# Reading a Nanobody Interface on a LytTR-Family Protein

The target is a LytTR-family transcriptional regulator from Chitinophaga, and the chain used here may be only one domain of it. LytTR domains are best known for binding DNA.

Target sequence: MYEHILDKPILLPHKGNIYKPVILRDIIYAKVDGAYIVIKYVNGSTVPFELSMSRLQEMLPPTHFCRISRNYLVSITHIDFLEKNNHTITISKESLPLSENFRKEFYARYLLPV

The site combines the target's N-terminal residues, from Met1 to Leu6, with its C-terminal tail, from Ala108 to Pro113. Between them lie Arg25, the pair Thr63 and His64, and the stretch from Ile76 to Asp80. Much of this surface is greasy, with a few charged residues such as Glu3 and Asp80.

The binder is a nanobody, numbered sequentially along its chain. It is the first template:

Starting binder sequence: QVQLVESGGGLVQAGGSLRLSCAASGYTSSIYQMGWFRQAPGKEREGVAAMFLGLGNTLYADSVKGRFTISRDKGKNTVYLQMDSLKPEDTATYYCAALVASRGGLPEKHWGQGTQVTVSS

Modelled complex:
């Protein structure tokens, strides 16, 4: 079933040799923070992980997760709204820019045109 | 591949209701969104409603919000569009559409044949 893709955990490197499971359905976004990727969860918590944005992107289903800038990868099903004229995404009460180089692939994830 | 078959269109008086169905068949495991578009004569085809099949999140055009509801059967690849409080402006050919995951490329949009909805005043 296609619905199961978001229920699968992935195992991400947290600190040294310690790995933490992350359930895809619970991810709001991932943000670059220095040498770390910080994942924000639906419950409001944030957890750092020792991996690159590029590597994280490879591990996530592209149908449900998309880069919106160099520093952010978002869960598109958790977006509250998109302001197309301003190229701004609101997610978890945060306002994030949709950078020009990422717009084409971002909009391709939506059935309804905007 | 993927085939989409709409049903449930017809003629209805203003203020009335209709329920459209769209059954998906073929290689349906790669469908991750389904939805509805409409096109009135002389107008551009416009999005009406869509649903992510995973989380069940829905999106609606402003013109139908509060009046139309997209839903699906549990365990089936059938989506529905419940259309309430219909207006003459809702008259159009309604198309089912699906967004299909591609392994290395951008998602593909697939279309049904369309079903006519006519709302009389």
């Amino acid at each position: 079933m296609y619905e199961h893709i978001l229920d699968k955990p992935i195992l991400l490197p947290h600190k040294g040799n310690i790995y933490k499971p992350v359930i895809l359905r619970d991810i709001i976004y991932a943000k670059v923070d220095g040498a770390y990727i910080v994942i924000k969860y639906v419950n409001g918590s944030t957890v750092p992980f020792e991996l690159s944005m590029s590597r994280l992107q490879e591990m996530l289903p592209p149908t449900h997760f998309c880069r919106i800038s160099r520093n952010y990868l978002v869960s598109i099903t958790h977006i509250d709204f998109l302001e197309k004229n301003n190229h701004t995404i609101t997610i978890s009460k945060e306002s994030l820019p949709l950078s020009e180089n990422f717009r084409k692939e971002f909009y391709a994830r939506y059935l309804l045109p905007v | 591949q993927v085939q989409l078959v709409e049903s449930g269109g017809g003629l209805v008086q203003a203020g009335g209701s209709l329920r459209l169905s769209c059954a998906a068949s073929g290689y349906t495991s790669s469908i991750y969104q389904m939805g509805w578009f409409r096109q009135a004569p002389g107008k551009e085809r416009e999005g009406v409603a869509a649903m992510f099949l995973g989380l069940g999140n829905t999106l609606y055009a402003d013109s139908v919000k509060g009046r139309f509801t997209i839903s699906r059967d549990k365990g089936k690849n059938t989506v529905y569009l419940q259309m309430d409080s219909l207006k003459p402006e809702d008259t159009a050919t309604y198309y089912c559409a699906a967004l299909v995951a591609s392994r290395g490329g951008l998602p593909e949009k697939h279309w049904g044949q369309g079903t006519q909805v006519t709302v009389s005043s």

Its Phe37, Ala50 and Leu99 meet the target's tail, Phe52 and Asn57 meet the region around Thr77, and Arg72 forms a salt bridge with Glu3. Every effect on binding described below comes from a computed interface score, not an experiment, and the structures are modelled too.

## The CDR3 and CDR2 loops

Categorise Ser102 to Pro, in the binder's CDR3: affinity-enhancing, affinity-reducing, or affinity-neutral?

Affinity-neutral, by prediction, so the template stays as it is. Ser102 has no steady contact with the target, and neither does Pro102. With nothing gained or lost there, a flat result is unsurprising.

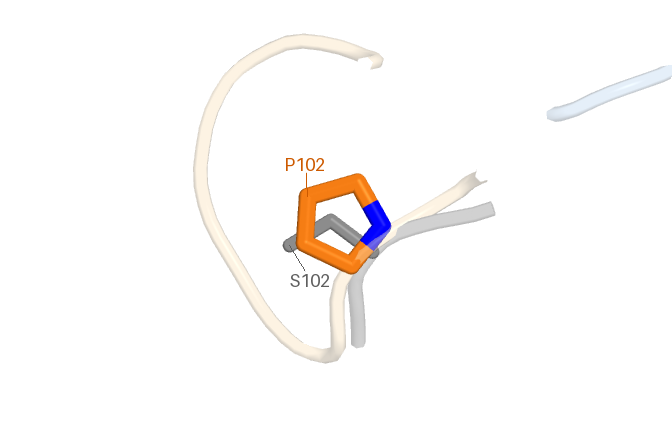
Ser102 to Pro, with the old side chain in gray and the new one in orange; no target residue is close enough to be drawn. These views use one predicted model apiece and draw its polar contacts as dashes; the discussion ignores those that don't recur across predictions.

Up, down, or flat: binding after Gly54 to Ala, in CDR2?

Up, the model predicts, and Ala54 joins the template. Gly54 only grazes the target's Glu3 and Arg25, whereas Ala54 rests against Leu6 and His64. The added methyl group is small but nonpolar, which probably suits a neighbour like Leu6.

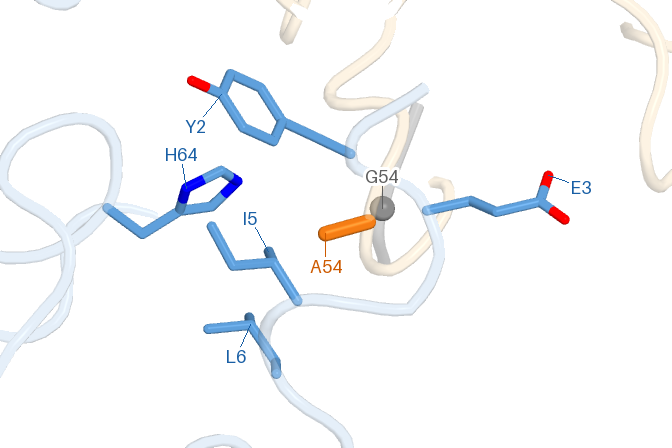
Gly54 to Ala, beside the target's Tyr2, Glu3, Ile5, Leu6 and His64.

## The CDR1 and CDR3 loops

What verdict would you give the paired substitutions Ser29 to His, in CDR1, and Leu99 to Lys, in CDR3, for binding the target?

Favourable; predicted binding goes up, and both enter the template. Ser29 has only slight contact with the target's Met1 and Tyr2; at His29, the binder's backbone hydrogen-bonds to the backbone of Tyr2. Leu99 touches Tyr110 and Leu111. Lys99 keeps both contacts and adds a side-chain hydrogen bond to the backbone of Ala108, plausible for a side chain that is both long and polar. The two changes arrive together, so neither can claim the gain.

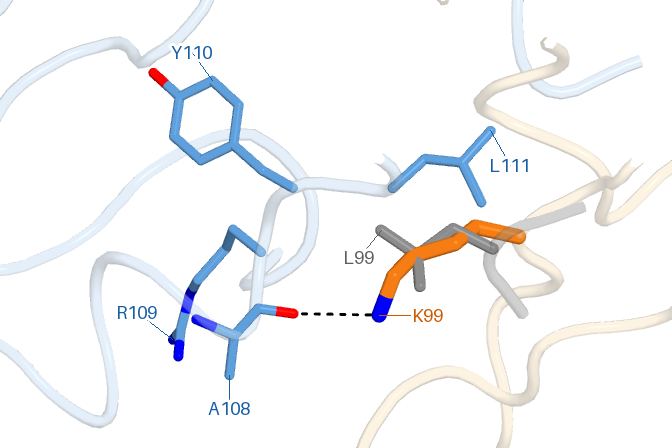
Leu99 to Lys, beside the target's Ala108, Arg109, Tyr110 and Leu111.

Could you possibly give me your verdict on Gly35 to Asp, in CDR1, together with Leu106 to Asn, in CDR3: a help, a hindrance, or neither for binding the target?

A hindrance, and a large one by prediction; the template keeps Gly35 and Leu106. In the template, Gly35 lies lightly against the target's Leu111, and Leu106 has no steady contact. The model finds no placement of the mutant it can trust, so there are no new contacts to read. A charge beside Leu111 may be unwelcome, but this pair cannot show which substitution does the harm.

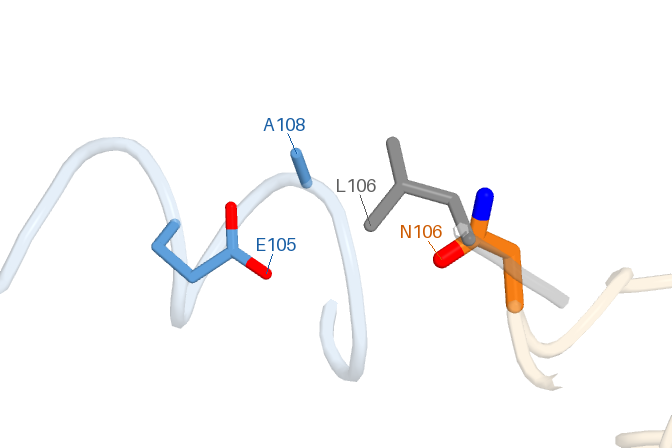
Leu106 to Asn, beside the target's Glu105 and Ala108.

What does Tyr32 to Ile, in CDR1, do to binding?

It weakens predicted binding severely, so Tyr32 stays. Tyr32 lies against the target's Tyr2, Thr63 and His64, linking two parts of the site. For Ile32 the model settles on no reliable arrangement. Ile is greasy but lacks Tyr's large aromatic ring, which may be what spans these neighbours.

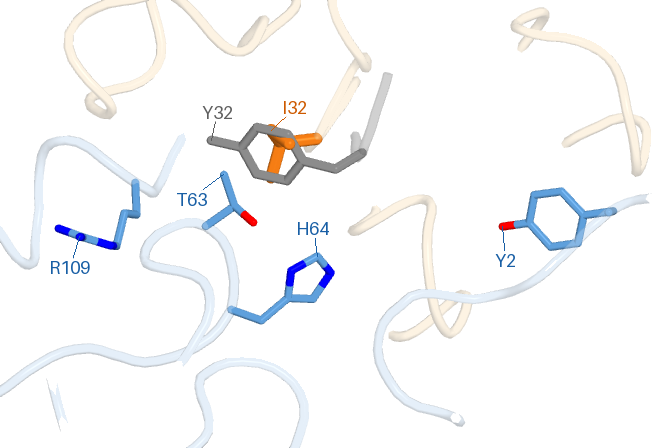
Tyr32 to Ile, beside the target's Tyr2, Thr63, His64 and Arg109.

Should I prioritize Gly35 to Pro, in CDR1, when choosing which binders to make?

No, deprioritize it; binding is predicted to fall sharply, and the template keeps Gly35. That glycine sits close to the target's Leu111 with little real contact. The Pro35 mutant has no dependable predicted placement. Pro, like the Asp tried here earlier, is bulkier than Gly, so space may be short at this position.

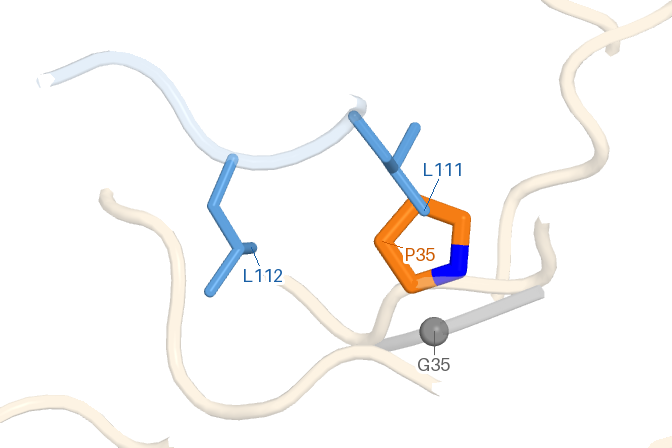
Gly35 to Pro, laid onto the earlier design's pose, beside the target's Leu111 and Leu112.

Categorise Gln33 to Trp, in CDR1: affinity-enhancing, affinity-reducing, or affinity-neutral?

Affinity-reducing, and strongly so in the prediction; Gln33 remains in the template. Its side chain hydrogen-bonds to the backbone of the target's Arg109 and Leu111 while also touching Tyr110 and Leu111. The Trp33 mutant yields no trustworthy complex to compare. Trp is much larger and less polar, so it probably cannot take over Gln's role.

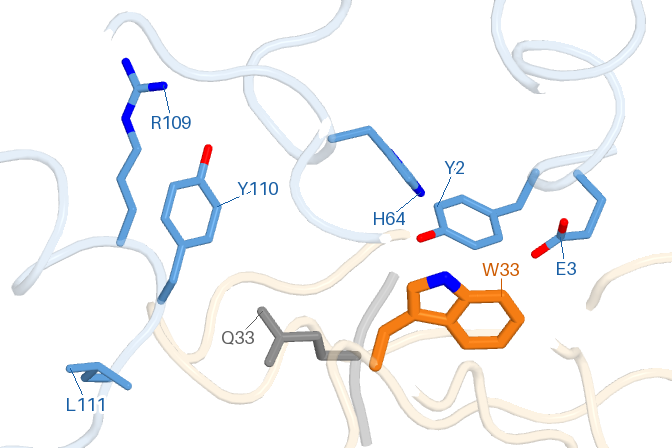
Gln33 to Trp, beside the target's Tyr2, Glu3, His64, Arg109, Tyr110 and Leu111.

## CDR2 beside Thr77 and Asp80

Up, down, or flat: binding after Asn57 to Arg, in CDR2?

Up, by prediction, and Arg57 enters the template. Asn57 touches the target's Thr77 and hydrogen-bonds to its backbone. Arg57 still touches Thr77, but its side chain now hydrogen-bonds to the backbone of Ile79 and Asp80. Nearby, the binder's Leu53 gains contact with Glu3 while Leu55 loses Thr77. The longer, polar Arg side chain probably helps by reaching further along this stretch.

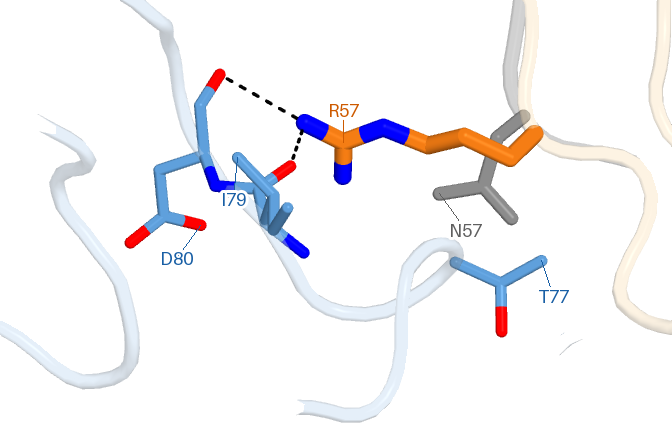
Asn57 to Arg, beside the target's Thr77, Ile79 and Asp80.

What verdict would you give Arg57 to Leu, in CDR2, for binding the target?

Unfavourable; predicted binding goes down by a large margin, and Arg57 stays. Arg57 supplies hydrogen bonds to the backbone of the target's Ile79 and Asp80 as well as contact with Thr77. With Leu57, no confident arrangement emerges. A Leu side chain cannot form hydrogen bonds, a likely part of the problem.

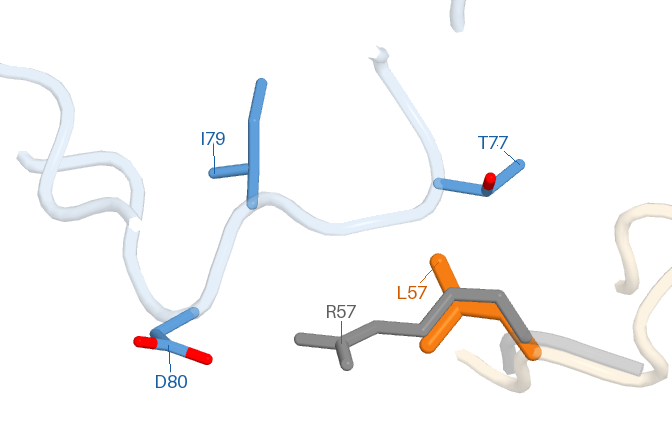
Arg57 to Leu, beside the target's Thr77, Ile79 and Asp80.

Could you possibly give me your verdict on Leu55 to Val with Arg57 to Pro, both in CDR2: a help, a hindrance, or neither for binding the target?

A hindrance, again a large one as modelled; the template keeps both residues. Leu55 sits against the target's Leu6, while Val55 has only slight contact with His64 and Thr77. Pro57 loses Arg57's hydrogen bonds and merely grazes Ile76 and Tyr110. Leu53 also lets go of Glu3, and Ala54 of Leu6. Pro's side chain cannot hydrogen-bond either, which fits the Leu57 result, but Val55's share remains unknown.

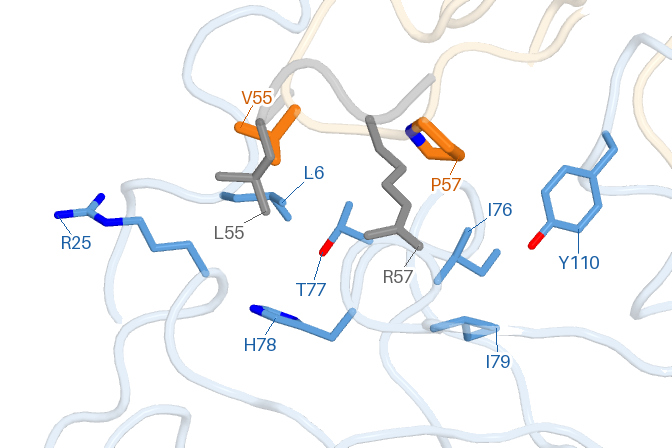
Arg57 to Pro and Leu55 to Val, beside target residues including Leu6, Arg25, Thr77, Ile79 and Tyr110.

## The CDR3 base and the CDR1 loop

What does Ala97 to Asp, in CDR3, do to binding?

It weakens predicted binding greatly, so Ala97 is kept. Ala97 is a small, nonpolar residue resting on the target's Leu111. The model offers no reliable pose for Asp97. Placing a negative charge against a greasy Leu is probably costly.

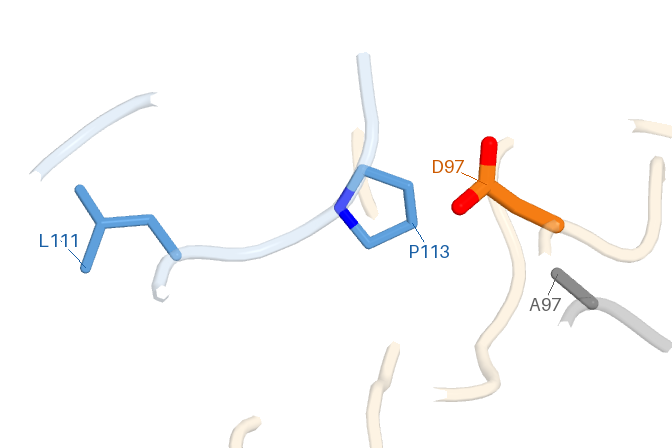
Ala97 to Asp, beside the target's Leu111 and Pro113.

Should I prioritize Ile31 to Asn, in CDR1, when choosing which binders to make?

No, deprioritize it; the predicted fall in binding is large, and Ile31 stays. Both Ile31 and Asn31 make only slight contact with the target's Tyr2. Elsewhere, Leu55 gains Thr77 and Leu53 loses Glu3. These modest shifts do not explain so large a drop, though swapping a greasy side chain for a polar one may contribute.

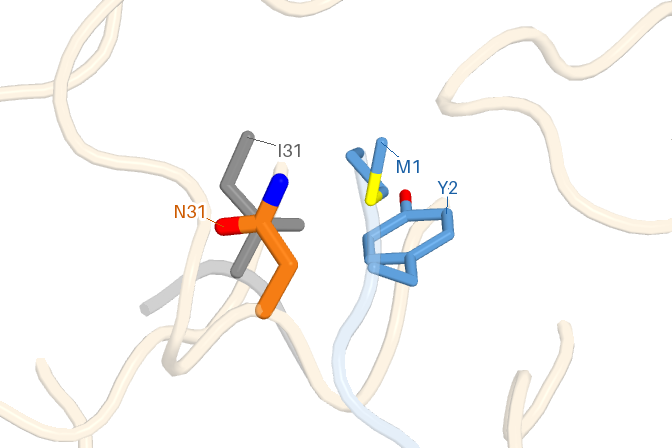
Ile31 to Asn, beside the target's Met1 and Tyr2.

Categorise Tyr32 to Ala, in CDR1: affinity-enhancing, affinity-reducing, or affinity-neutral?

Affinity-reducing, by prediction, though less drastically than Ile32; the template keeps Tyr32. Ala32 still touches the target's Thr63 but loses Tyr2 and His64, as expected from a much smaller side chain. Arg57 gains a salt bridge with Asp80, and Pro107 gains Thr63. Leu55 trades Leu6 for Thr77, while Leu53 and Ala54 both lose Glu3. The gains evidently do not compensate. Why Ala is milder than Ile is not clear from the contacts.

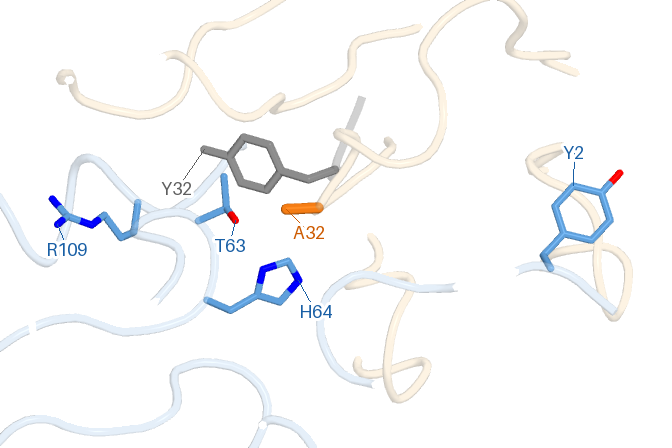
Tyr32 to Ala, beside the target's Tyr2, Thr63, His64 and Arg109.

## CDR2 against the target's tail

Up, down, or flat: binding after Phe52 to Met, in CDR2?

Down, the model predicts, so Phe52 stays. Phe52 touches the target's Ile76, Thr77 and Tyr110; Met52 keeps the first two and loses Tyr110. Arg57 gains a salt bridge with Asp80 but gives up its contact with Thr77. Met is greasy but not aromatic, so it may be a poorer partner for Tyr110.

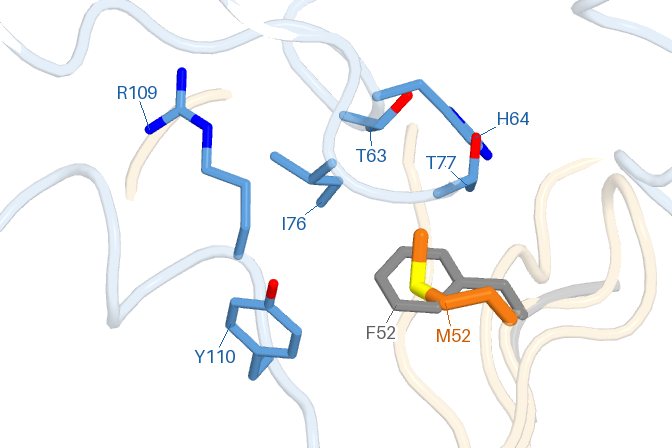
Phe52 to Met, beside target residues including Ile76, Thr77 and Tyr110.

What verdict would you give Phe52 to Met, in CDR2, combined with Ala97 to Ile, in CDR3, for binding the target?

Unfavourable; predicted binding goes down, and neither substitution is carried forward. Met52 now keeps only Ile76, and Ile97 has no steady contact where Ala97 meets Leu111. Gln33 loses Tyr110, Phe37 loses Pro113 and Ala50 loses Leu112. Leu55 gains Arg25 and Thr77, and Arg57 gains a salt bridge with Asp80. Met52 alone is already unfavourable, so what Ile97 adds cannot be isolated.

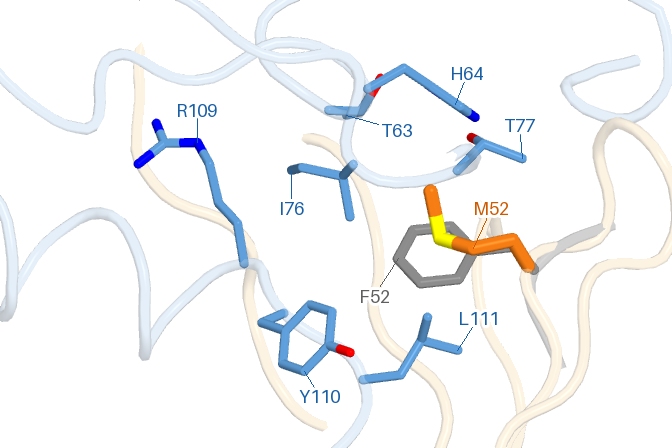
Phe52 to Met, in the mutant that also carries Ala97 to Ile, beside target residues including Ile76, Thr77, Tyr110 and Leu111.

Could you possibly give me your verdict on Ala50 to Leu, in CDR2: a help, a hindrance, or neither for binding the target?

A hindrance, and a large one in the prediction; Ala50 stays. Ala50 touches the target's Leu111 and Leu112, but Leu50 keeps only Leu111. Gln33 loses Tyr110, Phe37 loses Pro113 and Leu53 loses Glu3. Arg57 gains contact with His78, a hydrogen bond to its backbone and a salt bridge with Asp80, yet the result is still poor. Leu's extra bulk may disturb the fit against the tail.

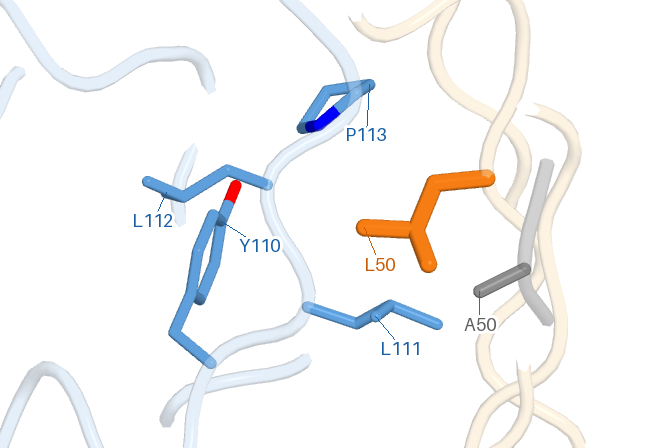
Ala50 to Leu, beside the target's Tyr110, Leu111, Leu112 and Pro113.

## CDR1 beside the target's N-terminus

What does Ile31 to Val, in CDR1, do to binding?

Nothing notable; predicted binding holds steady, and the template keeps Ile31. Val31 gains contact with the target's Met1 and a backbone-to-backbone hydrogen bond with Tyr2, but these bring no predicted benefit. Val is greasy like Ile, which may be why it is tolerated where Asn is not.

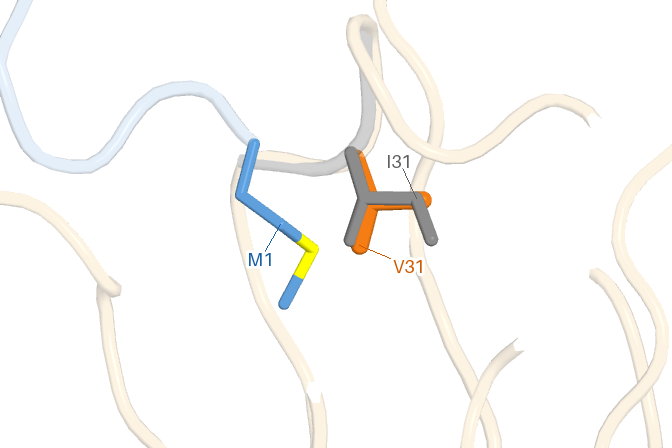
Ile31 to Val, beside the target's Met1.

Should I prioritize Tyr32 to His, in CDR1, when choosing which binders to make?

No, deprioritize it; binding is predicted to fall steeply, and Tyr32 stays. His32 keeps Thr63 and His64 but loses the target's Tyr2. Leu53 swaps Glu3 for Tyr2, Ala54 exchanges its Glu3 contact for a backbone hydrogen bond to Arg25, and Leu55 gains Arg25. Arg72 loses its salt bridge with Glu3. His is aromatic but smaller than Tyr, so an aromatic ring alone seems insufficient here.

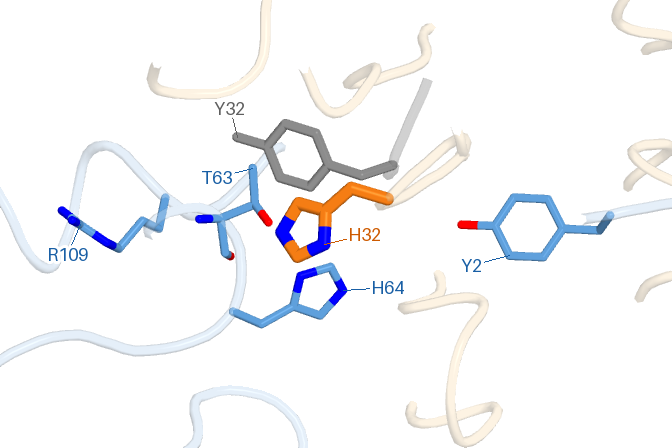
Tyr32 to His, beside the target's Tyr2, Thr63, His64 and Arg109.

## The whole interface

The best design is the template carrying His29, Ala54, Arg57 and Lys99. It is predicted to bind far better than the starting binder, with moderate confidence in the modelled interface.

Final binder sequence: QVQLVESGGGLVQAGGSLRLSCAASGYTHSIYQMGWFRQAPGKEREGVAAMFLALGRTLYADSVKGRFTISRDKGKNTVYLQMDSLKPEDTATYYCAAKVASRGGLPEKHWGQGTQVTVSS

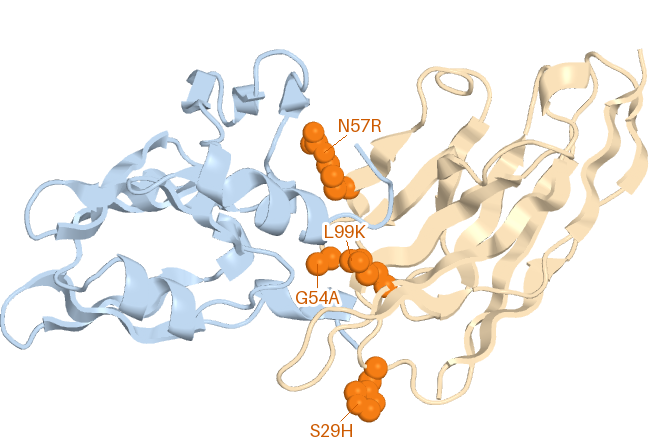
The whole final complex, with the target in pale blue, the binder in pale orange, and the side chains that differ from the start shown as orange spheres.

## What this target wants from a binder

Against the target's tail, the predictions favor small, nonpolar residues at 50 and 97. Leu50 and Asp97 both do badly; Ile97 is tried only alongside Met52, so its own effect is open. Gln33 suits the exposed backbone of Arg109 and Leu111, and Gly35 appears to need its small size.

Near Thr77, they favor an aromatic Phe52 and a long, polar Arg57. Asn57 is workable but weaker, Leu57 fares badly, and Pro57 fails in company with Val55. A salt bridge to Asp80 does not rescue a mutant that loses other contacts.

Beside the N-terminal residues, they favor Tyr32 over Ile, Ala or His, a greasy Ile or Val at 31, and Ala over Gly at 54. His29 and Lys99 are favored as a pair, with their separate shares unknown. Position 102, away from the target, tolerates Pro.

The main things to avoid are a negative charge against Leu111, extra bulk at 50, and loss of the polar side chain at 57.